The binder covers a stretch of strands and loops on a fibronectin type-III domain-containing protein from Robiginitalea. Aromatic rings and prolines line this surface, with acidic side chains close by. The binder is an 89-residue helical miniprotein.

Target sequence: MLVFGWLLVSCGSDDSPKVPPAVSLAYPENNSECTTGISRSETTSEVEFRWADTPHAVRYELTVRNLQTNVTENVITSGLSASLVLEKGTAYSWNVIARSESGMDGPAGGAWQFFNAGSALTYPPFPAQHKDPVSGETVTPDASGEVTLRWDGADADNDLVEFEIYFGTDASNLSLEQTVGSGQLSLVVPVQSGGVYYWEILSRDSEGNTSRSGVSSFRVF

Starting binder: QEDEVEKKLKKYMKQLEKMMKSFGFTDEQKKKVKKMMKEMVKKVKELQKKLKELGMNDEQSKWLIQMKMRMQAKEIVAVMNKMKEKNQQ

In silico complex, binder last:
């Protein structure tokens, strides 16, 4: 008998339970900011964890560790996902262990880590910073009867996509002068001698959130 | 690395300070914002300490600390925006 059928069955782990391999994690991704959670309170959001179907597994144990407190939560499920209500603004690590029908645990894979931000859609960008003219300054227009407005983008996050420049003579009712890309930090505007002008910058980030610089003013000789 | 984290923290603090000055806040509003800025520094430093105690990889630790820092700073920006809107009403 070439195979020694029963000996191969014995040597082939006939008496050994099949042990699941390490689970492949899917979401939240390793080293990611989780912003898709469903807000459940001012300080908490519900985060869905997902992983791959794993050979020989009939159940999974999800372990989630708060990296600031070292407290863990565990969820047992037969599915490929589970949700937990977690603290916003908090770093977590997580892993999943598969269990076979016979109750054998597979090995732990590498744990993944993420930051639970909650919803990024509620966090505005840093507002632009006025540079010139300095608020309240009296300025001389250039040879063309124009003044250059200058600002800093305040781009510590590196996430700005555009500025909207509001300009006019009524501080409470400014008109959109121009929309420019986030790389443009100046704009030339026409002025009249003796005029008083007001301007404000609206910054927009890649998520569509906005912030306003506040109104600055200048007077023209 | 520790120098990079400290440099980024100083950059956020400088921008928050500029924002507070440009918005024309009352002394009470400035005091509240400065308290939030101090609490931000405390929370960032506490996380940095905890991650060192857990023996975490330096690259992953830096990333998590920067995410915490970013979120704390943006929360302060959101509070200041609401204060400004209330002052205009």
């Amino acid at each position: 008998m070439l195979v020694f059928g029963w000996l191969l069955v014995s040597c082939g782990s006939d008496d050994s339970p099949k042990v699941p391999p390490a689970v492949s994690l899917a979401y939240p991704e390793n080293n990611s900011e989780c912003t898709t959670g469903i807000s459940r309170s001012e300080t908490t959001s519900e985060v869905e964890f997902r992983w791959a179907d794993t050979p020989h597994a009939v159940r999974y144990e999800l372990t989630v560790r708060n990296l600031q407190t070292n407290v863990t939560e565990n969820v047992i499920t037969s599915g490929l996902s589970a949700s937990l209500v977690l603290e916003k603004g908090t770093a977590y690590s997580w892993n999943v262990i598969a269990r076979s029908e016979s109750g054998m645990d597979g090995p732990a894979g590498g744990a993944w880590q993420f930051f639970n931000a909650g919803s990024a859609l509620t966090y505005p960008p840093f507002p632009a910073q006025h540079k010139d003219p300095v608020s309240g300054e009296t300025v001389t227009p250039d040879a063309s009867g124009e003044v250059t407005l200058r600002w800093d983008g305040a781009d510590a996050d590196n996430d700005l996509v555009e500025f909207e420049i509001y300009f006019g003579t009524d501080a409470s009712n400014l008109s959109l002068e121009q929309t420019v890309g986030s790389g443009q930090l100046s704009l030339v505007v026409p002025v009249q001698s003796g005029g008083v002008y007001y301007w404000e910058i609206l910054s927009r980030d890649s998520e569509g959130n906005t912030s306003r610089s506040g109104v600055s003013s200048f007077r023209v000789f | 690395q520790e120098d990079e984290v400290e440099k980024k923290l100083k950059k956020y603090m400088k921008q928050l300070e500029k924002m507070m000055k440009s918005f024309g806040f009352t002394d009470e509003q400035k005091k509240k914002v400065k308290k939030m800025m101090k609490e931000m520094v405390k929370k960032v430093k506490e996380l940095q300490k905890k991650l060192k105690e857990l023996g975490m990889n330096d690259e992953q630790s830096k990333w998590l600390i920067q995410m915490k820092m970013r979120m704390q700073a943006k929360e302060i920006v959101a509070v200041m925006n609401k204060m400004k809107e209330k002052n205009q009403q």

All structures here are modelled, and every verdict on binding is a prediction from those models rather than a measurement.

At the start, binder helix 3 runs across the target's F115, Y123 and F126. Helix 1 also meets F126, while helix 2 rests on the target's L67 and Q68. Each round makes two swaps in the incumbent, the best design so far, and they carry forward only if the variant replaces it.

## Round 1: positions 67 and 81

The swaps are M to N at position 67 and N to T at position 81, both in helix 3. M67 lies against the target's E33 and F115, while N81 only grazes P124 and S211. The pair is predicted to be deleterious, and the variant has no reliable placement. Short, polar asparagine may cover F115 poorly, though the threonine could also contribute.

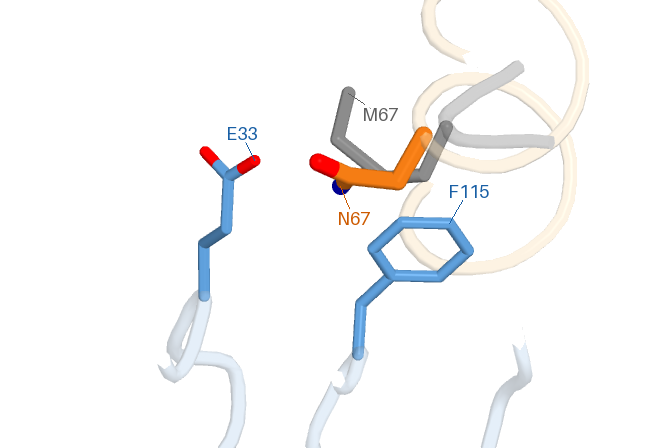
M to N at position 67 beside the target's E33 and F115, with the old side chain gray, the new one orange and target residues blue. Dashes in these pictures mark polar contacts in a single prediction; a bond that most other predictions lack is treated as absent in the text.

## Round 2: positions 54 and 64

Next come L to A at position 54, which touches the target's L67 from helix 2, and L to I at position 64, which touches A91. The predicted effect is neutral, so the incumbent stays. Alanine loses the contact, while isoleucine keeps A91 and adds Q113. Either the leucine at 54 matters little or the changes offset each other.

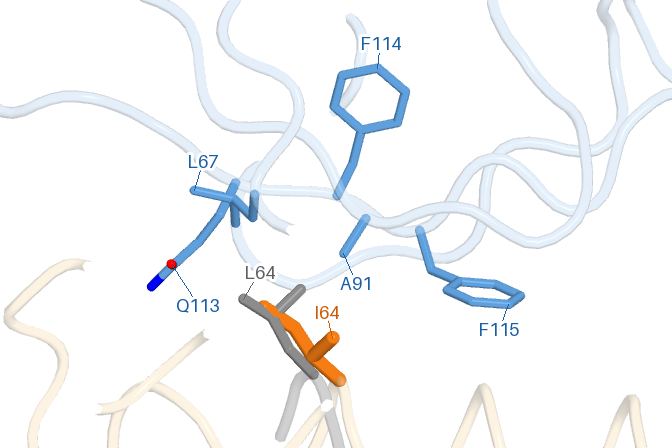
L to I at position 64, with the target's A91, Q113, F114 and F115.

## Round 3: positions 12 and 67

Y to L at position 12 accompanies M to L at position 67. In helix 1, Y12 contacts the target's F126 and A156 and hydrogen-bonds to D157; M67 meets E33 and F115. The variant ranks worse, and its position on the target is uncertain. Leucine lacks tyrosine's ring and hydroxyl, and is shorter than methionine, so hydrophobicity alone may not suffice at one or both sites.

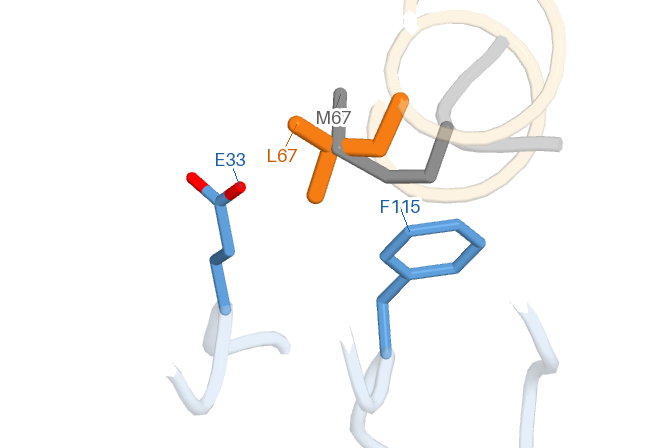
M to L at position 67, near the target's E33 and F115.

## Round 4: positions 19 and 64

This round tries M to L at position 19, against the target's P127, and L to R at position 64, against A91. Together they are predicted to be strongly deleterious, leaving no trustworthy binding arrangement. A long, charged arginine plausibly fits badly where isoleucine was tolerated, but its effect cannot be separated from the swap at 19.

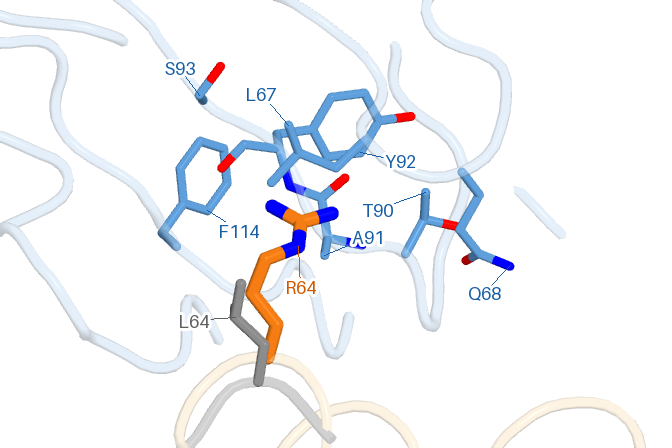
L to R at position 64, overlaid on the earlier design's pose, near the target's A91, Y92 and F114.

## Round 5: positions 56 and 68

The swaps are M to L at position 56 and K to Q at position 68. M56, in a loop, touches the target's L67 and Q113; K68 lies on F115 and hydrogen-bonds to the G89 backbone. The design ranks about level with the incumbent, which remains. Leucine keeps Q113, and glutamine retains F115 while bonding to the target's Q68 instead. A positive charge at 68 therefore seems dispensable.

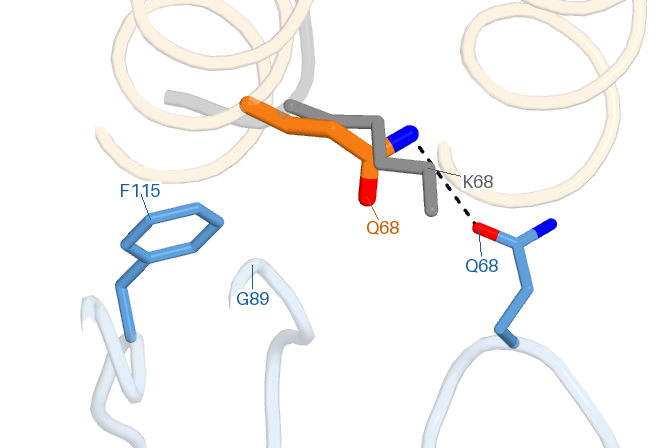
K to Q at position 68, with the target's Q68, G89 and F115.

## Round 6: positions 12 and 68

Y to E at position 12 is paired with K to R at position 68. The tyrosine contacts the target's F126, A156 and D157, and the lysine G89 and F115. This variant ranks far worse and cannot be placed with confidence. Glutamate removes the ring and would bring negative charge toward D157, a likely penalty, although the bulkier arginine may also interfere.

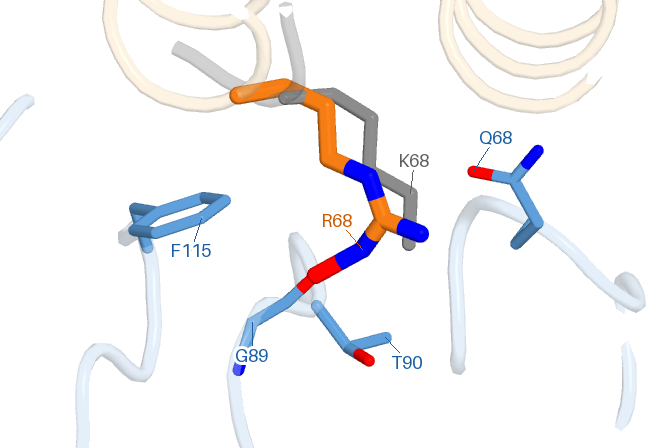
K to R at position 68, beside the target's G89, T90 and F115.

## Round 7: positions 15 and 56

Here the swaps are Q to L at position 15, which touches the target's F126, and M to T at position 56, which touches L67 and Q113. They are predicted to be neutral and are not kept. Leucine still meets F126, but threonine makes no lasting contact, and helix 2 loses several of its own. Helix 3 picks up contacts with the target's L67, A91 and Q113, perhaps compensating.

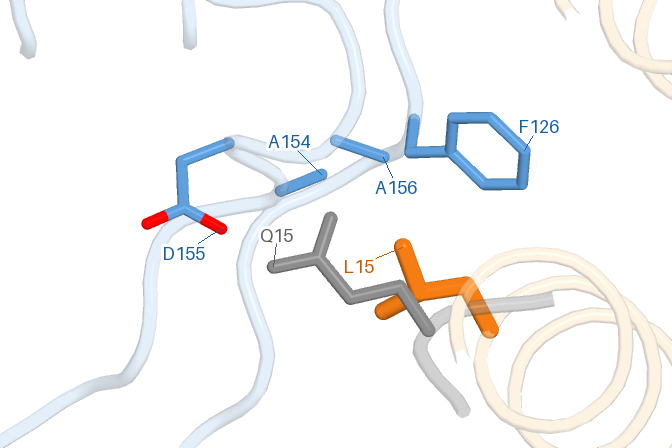
Q to L at position 15, near the target's F126, D155 and A156.

## Round 8: positions 16 and 75

L to Q at position 16 comes with E to S at position 75. L16 rests on the target's F126, while E75 lies against Y123 and hydrogen-bonds to it. The prediction is deleterious, with no dependable pose. Glutamine is more polar than leucine and serine is much shorter than glutamate, so either target ring could be left poorly covered.

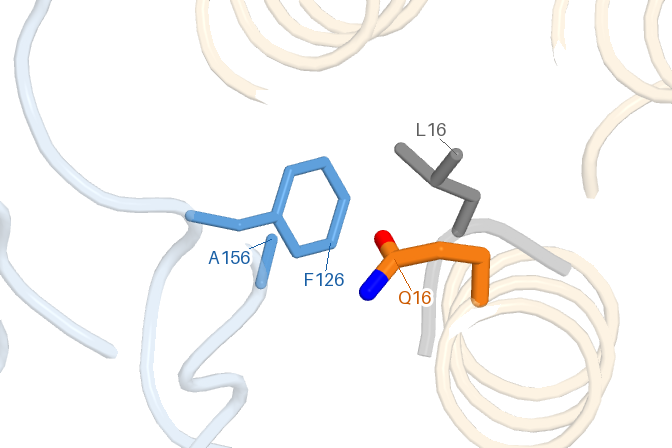
L to Q at position 16, with the target's F126 and A156.

## Round 9: positions 75 and 78

Both swaps fall in helix 3: E to M at position 75, the partner of the target's Y123, and A to E at position 78, over P124. The ranking is essentially unchanged, and the incumbent holds. Methionine touches Y123 without the hydrogen bond, and the new glutamate reaches both Y123 and P124. Reach may count for more than charge at 75.

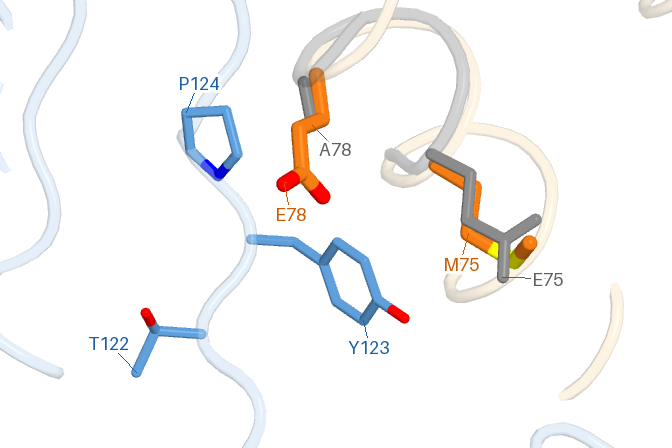
E to M at position 75 and A to E at position 78, beside the target's Y123 and P124.

## Round 10: positions 15 and 67

The swaps are Q to I at position 15, against the target's F126, and M to F at position 67, against E33 and F115. The result ranks far better and becomes the incumbent, carrying both swaps forward.

F67 keeps E33 and F115 and adds S32, whereas I15 only brushes Q129 and A154. Elsewhere, binder S22 hydrogen-bonds to the target's S213 backbone and binder F23 meets G214. A broad ring filling the space beside F115 is the likelier explanation, though neither swap is tested alone.

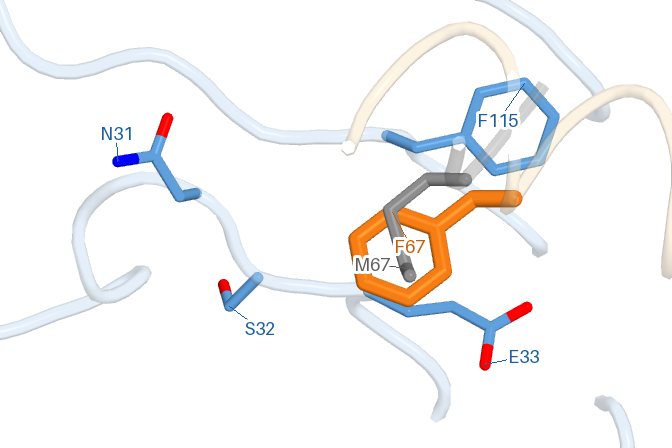
M to F at position 67, among the target's N31, S32, E33 and F115.

## Round 11: positions 22 and 50

S to E at position 22 is tried with K to N at position 50. The serine bonds to the target's S213 backbone, and the lysine leans on Q68. The pair is predicted to be neutral and is dropped. Glutamate scarcely reaches S213, but asparagine hydrogen-bonds to the backbone of the target's L67 and Q68. These peripheral polar contacts appear to be exchangeable.

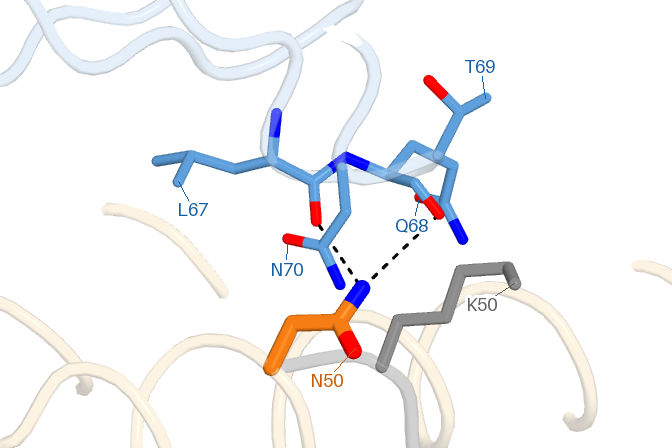
K to N at position 50, along the target's L67, Q68, T69 and N70.

## Round 12: positions 47 and 81

This round makes L to W at position 47, which touches the target's Q68, and N to T at position 81, which skims P124, T210 and S211. The variant ranks worse. Tryptophan spreads over the target's L67, Q68 and A91, while threonine has no stable contact, and binder S22 and F23 lose their partners. The large ring may shift the binder, but the threonine, also present in round 1, could be responsible.

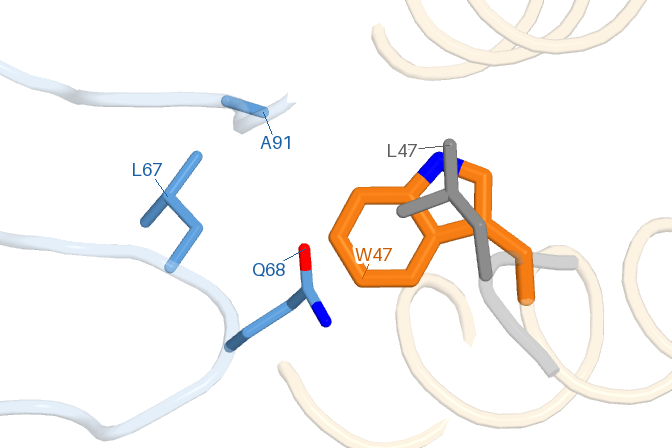
L to W at position 47, with the target's L67, Q68 and A91.

## Round 13: positions 70 and 75

R to L at position 70 joins E to D at position 75. R70 forms salt bridges with the target's E33 and D157, and E75 rests on Y123. The combination is predicted to be deleterious. Leucine contacts F126 and A156 but cannot pair with the acids, and aspartate hardly reaches Y123. Lost charge pairing and a shorter side chain at 75 are both plausible costs.

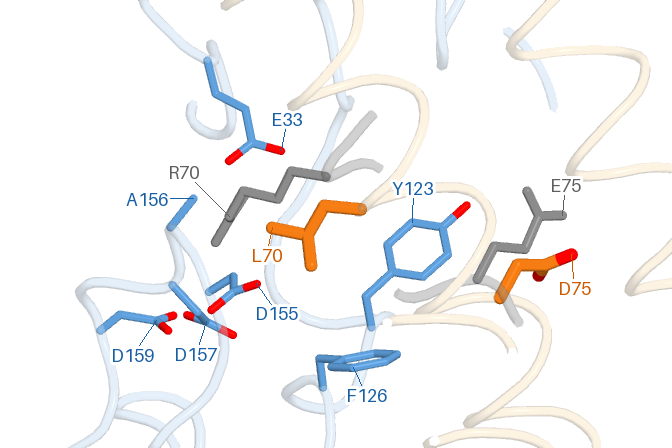
R to L at position 70 and E to D at position 75, near the target's E33, Y123, F126 and D157.

## Round 14: positions 67 and 73

The swaps are F to L at position 67, which covers the target's S32, E33 and F115, and A to K at position 73, which sits against F126. The design ranks far worse. Leucine retains only F115. Lysine keeps F126 and forms salt bridges with D155 and D157, yet binder M19, S22 and F23 lose contacts. Losing the ring probably hurts, consistent with round 10, and lysine may also crowd a spot suited to alanine.

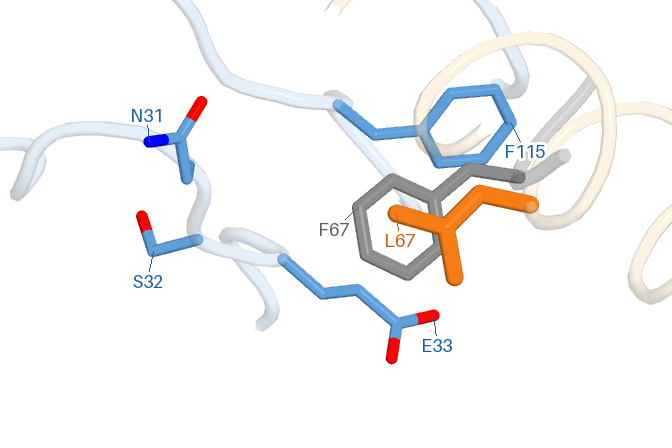
F to L at position 67, beside the target's S32, E33 and F115.

## Round 15: positions 60 and 84

Q to T at position 60 and K to Y at position 84 alter opposite ends of helix 3. Q60 has a backbone hydrogen bond with the target's Q113, while K84 has no consistent partner. The pair is predicted to be beneficial, and both swaps enter the new incumbent.

T60 hydrogen-bonds to N31 and touches Q113. Y84 hydrogen-bonds to E200 and lies against R212 and G214. Tyrosine offers a flat face and a hydroxyl, which seem to suit this charged patch, but either end of the helix could supply the gain.

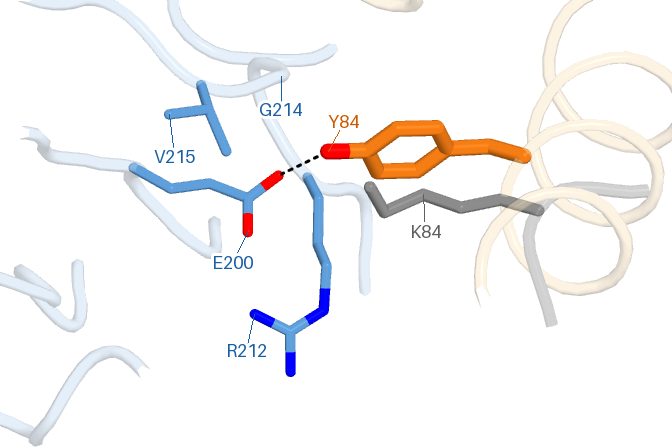
K to Y at position 84, with the target's E200, R212, G214 and V215.

## Round 16: positions 23 and 54

F to L at position 23 is combined with L to E at position 54. F23 spans the target's R212, S213 and G214, and L54 touches L67. The variant ranks worse. Glutamate gains a salt bridge with R65, but leucine only grazes R212, and binder K18, M19 and V77 lose contacts. Since alanine was tolerated at 54, the missing ring is the likelier cause, although a charge at 54 may carry its own cost.

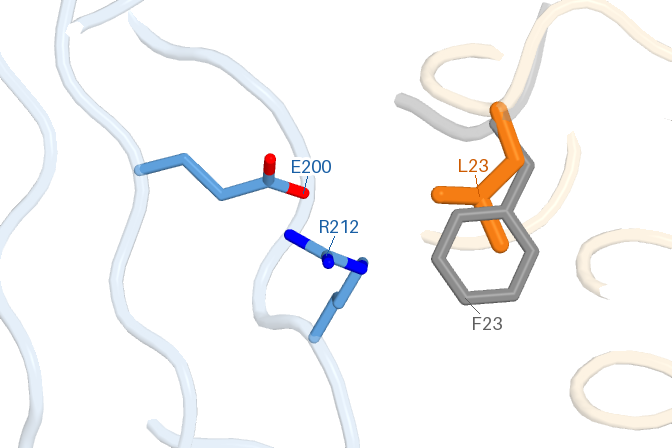
F to L at position 23, with the old binder overlaid on the new pose, near the target's E200 and R212.

## What the target wants

The best design comes from round 15 and ranks far better than the start, with a confidently modelled interface. It carries I15, T60, F67 and Y84.

Final binder: QEDEVEKKLKKYMKILEKMMKSFGFTDEQKKKVKKMMKEMVKKVKELQKKLKELGMNDETSKWLIQFKMRMQAKEIVAVMNKMYEKNQQ

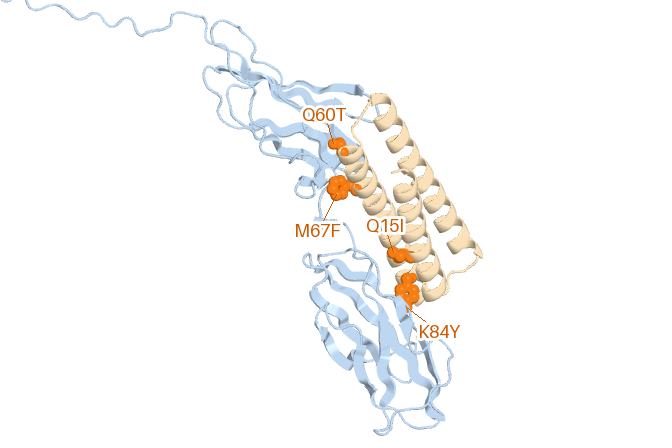
The final complex, with the target pale blue, the binder pale orange and side chains that differ from the start as orange spheres.

Because swaps come in pairs, preferences at single positions are inferences. The predictions favor an interface built on helix 3, with phenylalanine at 67 beside the target's F115, a nonpolar residue at 64 by A91, and arginine at 70 facing E33. Binder M71, K74 and a long side chain at 75 cover Y123, while Y12, a small A73 and V77 surround F126. Toward the edges, they favor threonine at 60 bonding to N31, and aromatic rings at 23 and 84 against R212 and G214. Positions 50 and 56 look more permissive.

The predictions argue against replacing the rings at 12, 23 or 67, shortening 75, removing the charge at 70, or placing long cationic side chains at 64 or 73. They also discourage judging a swap by its new contacts alone, since added salt bridges and a larger side chain both appear in designs that rank worse.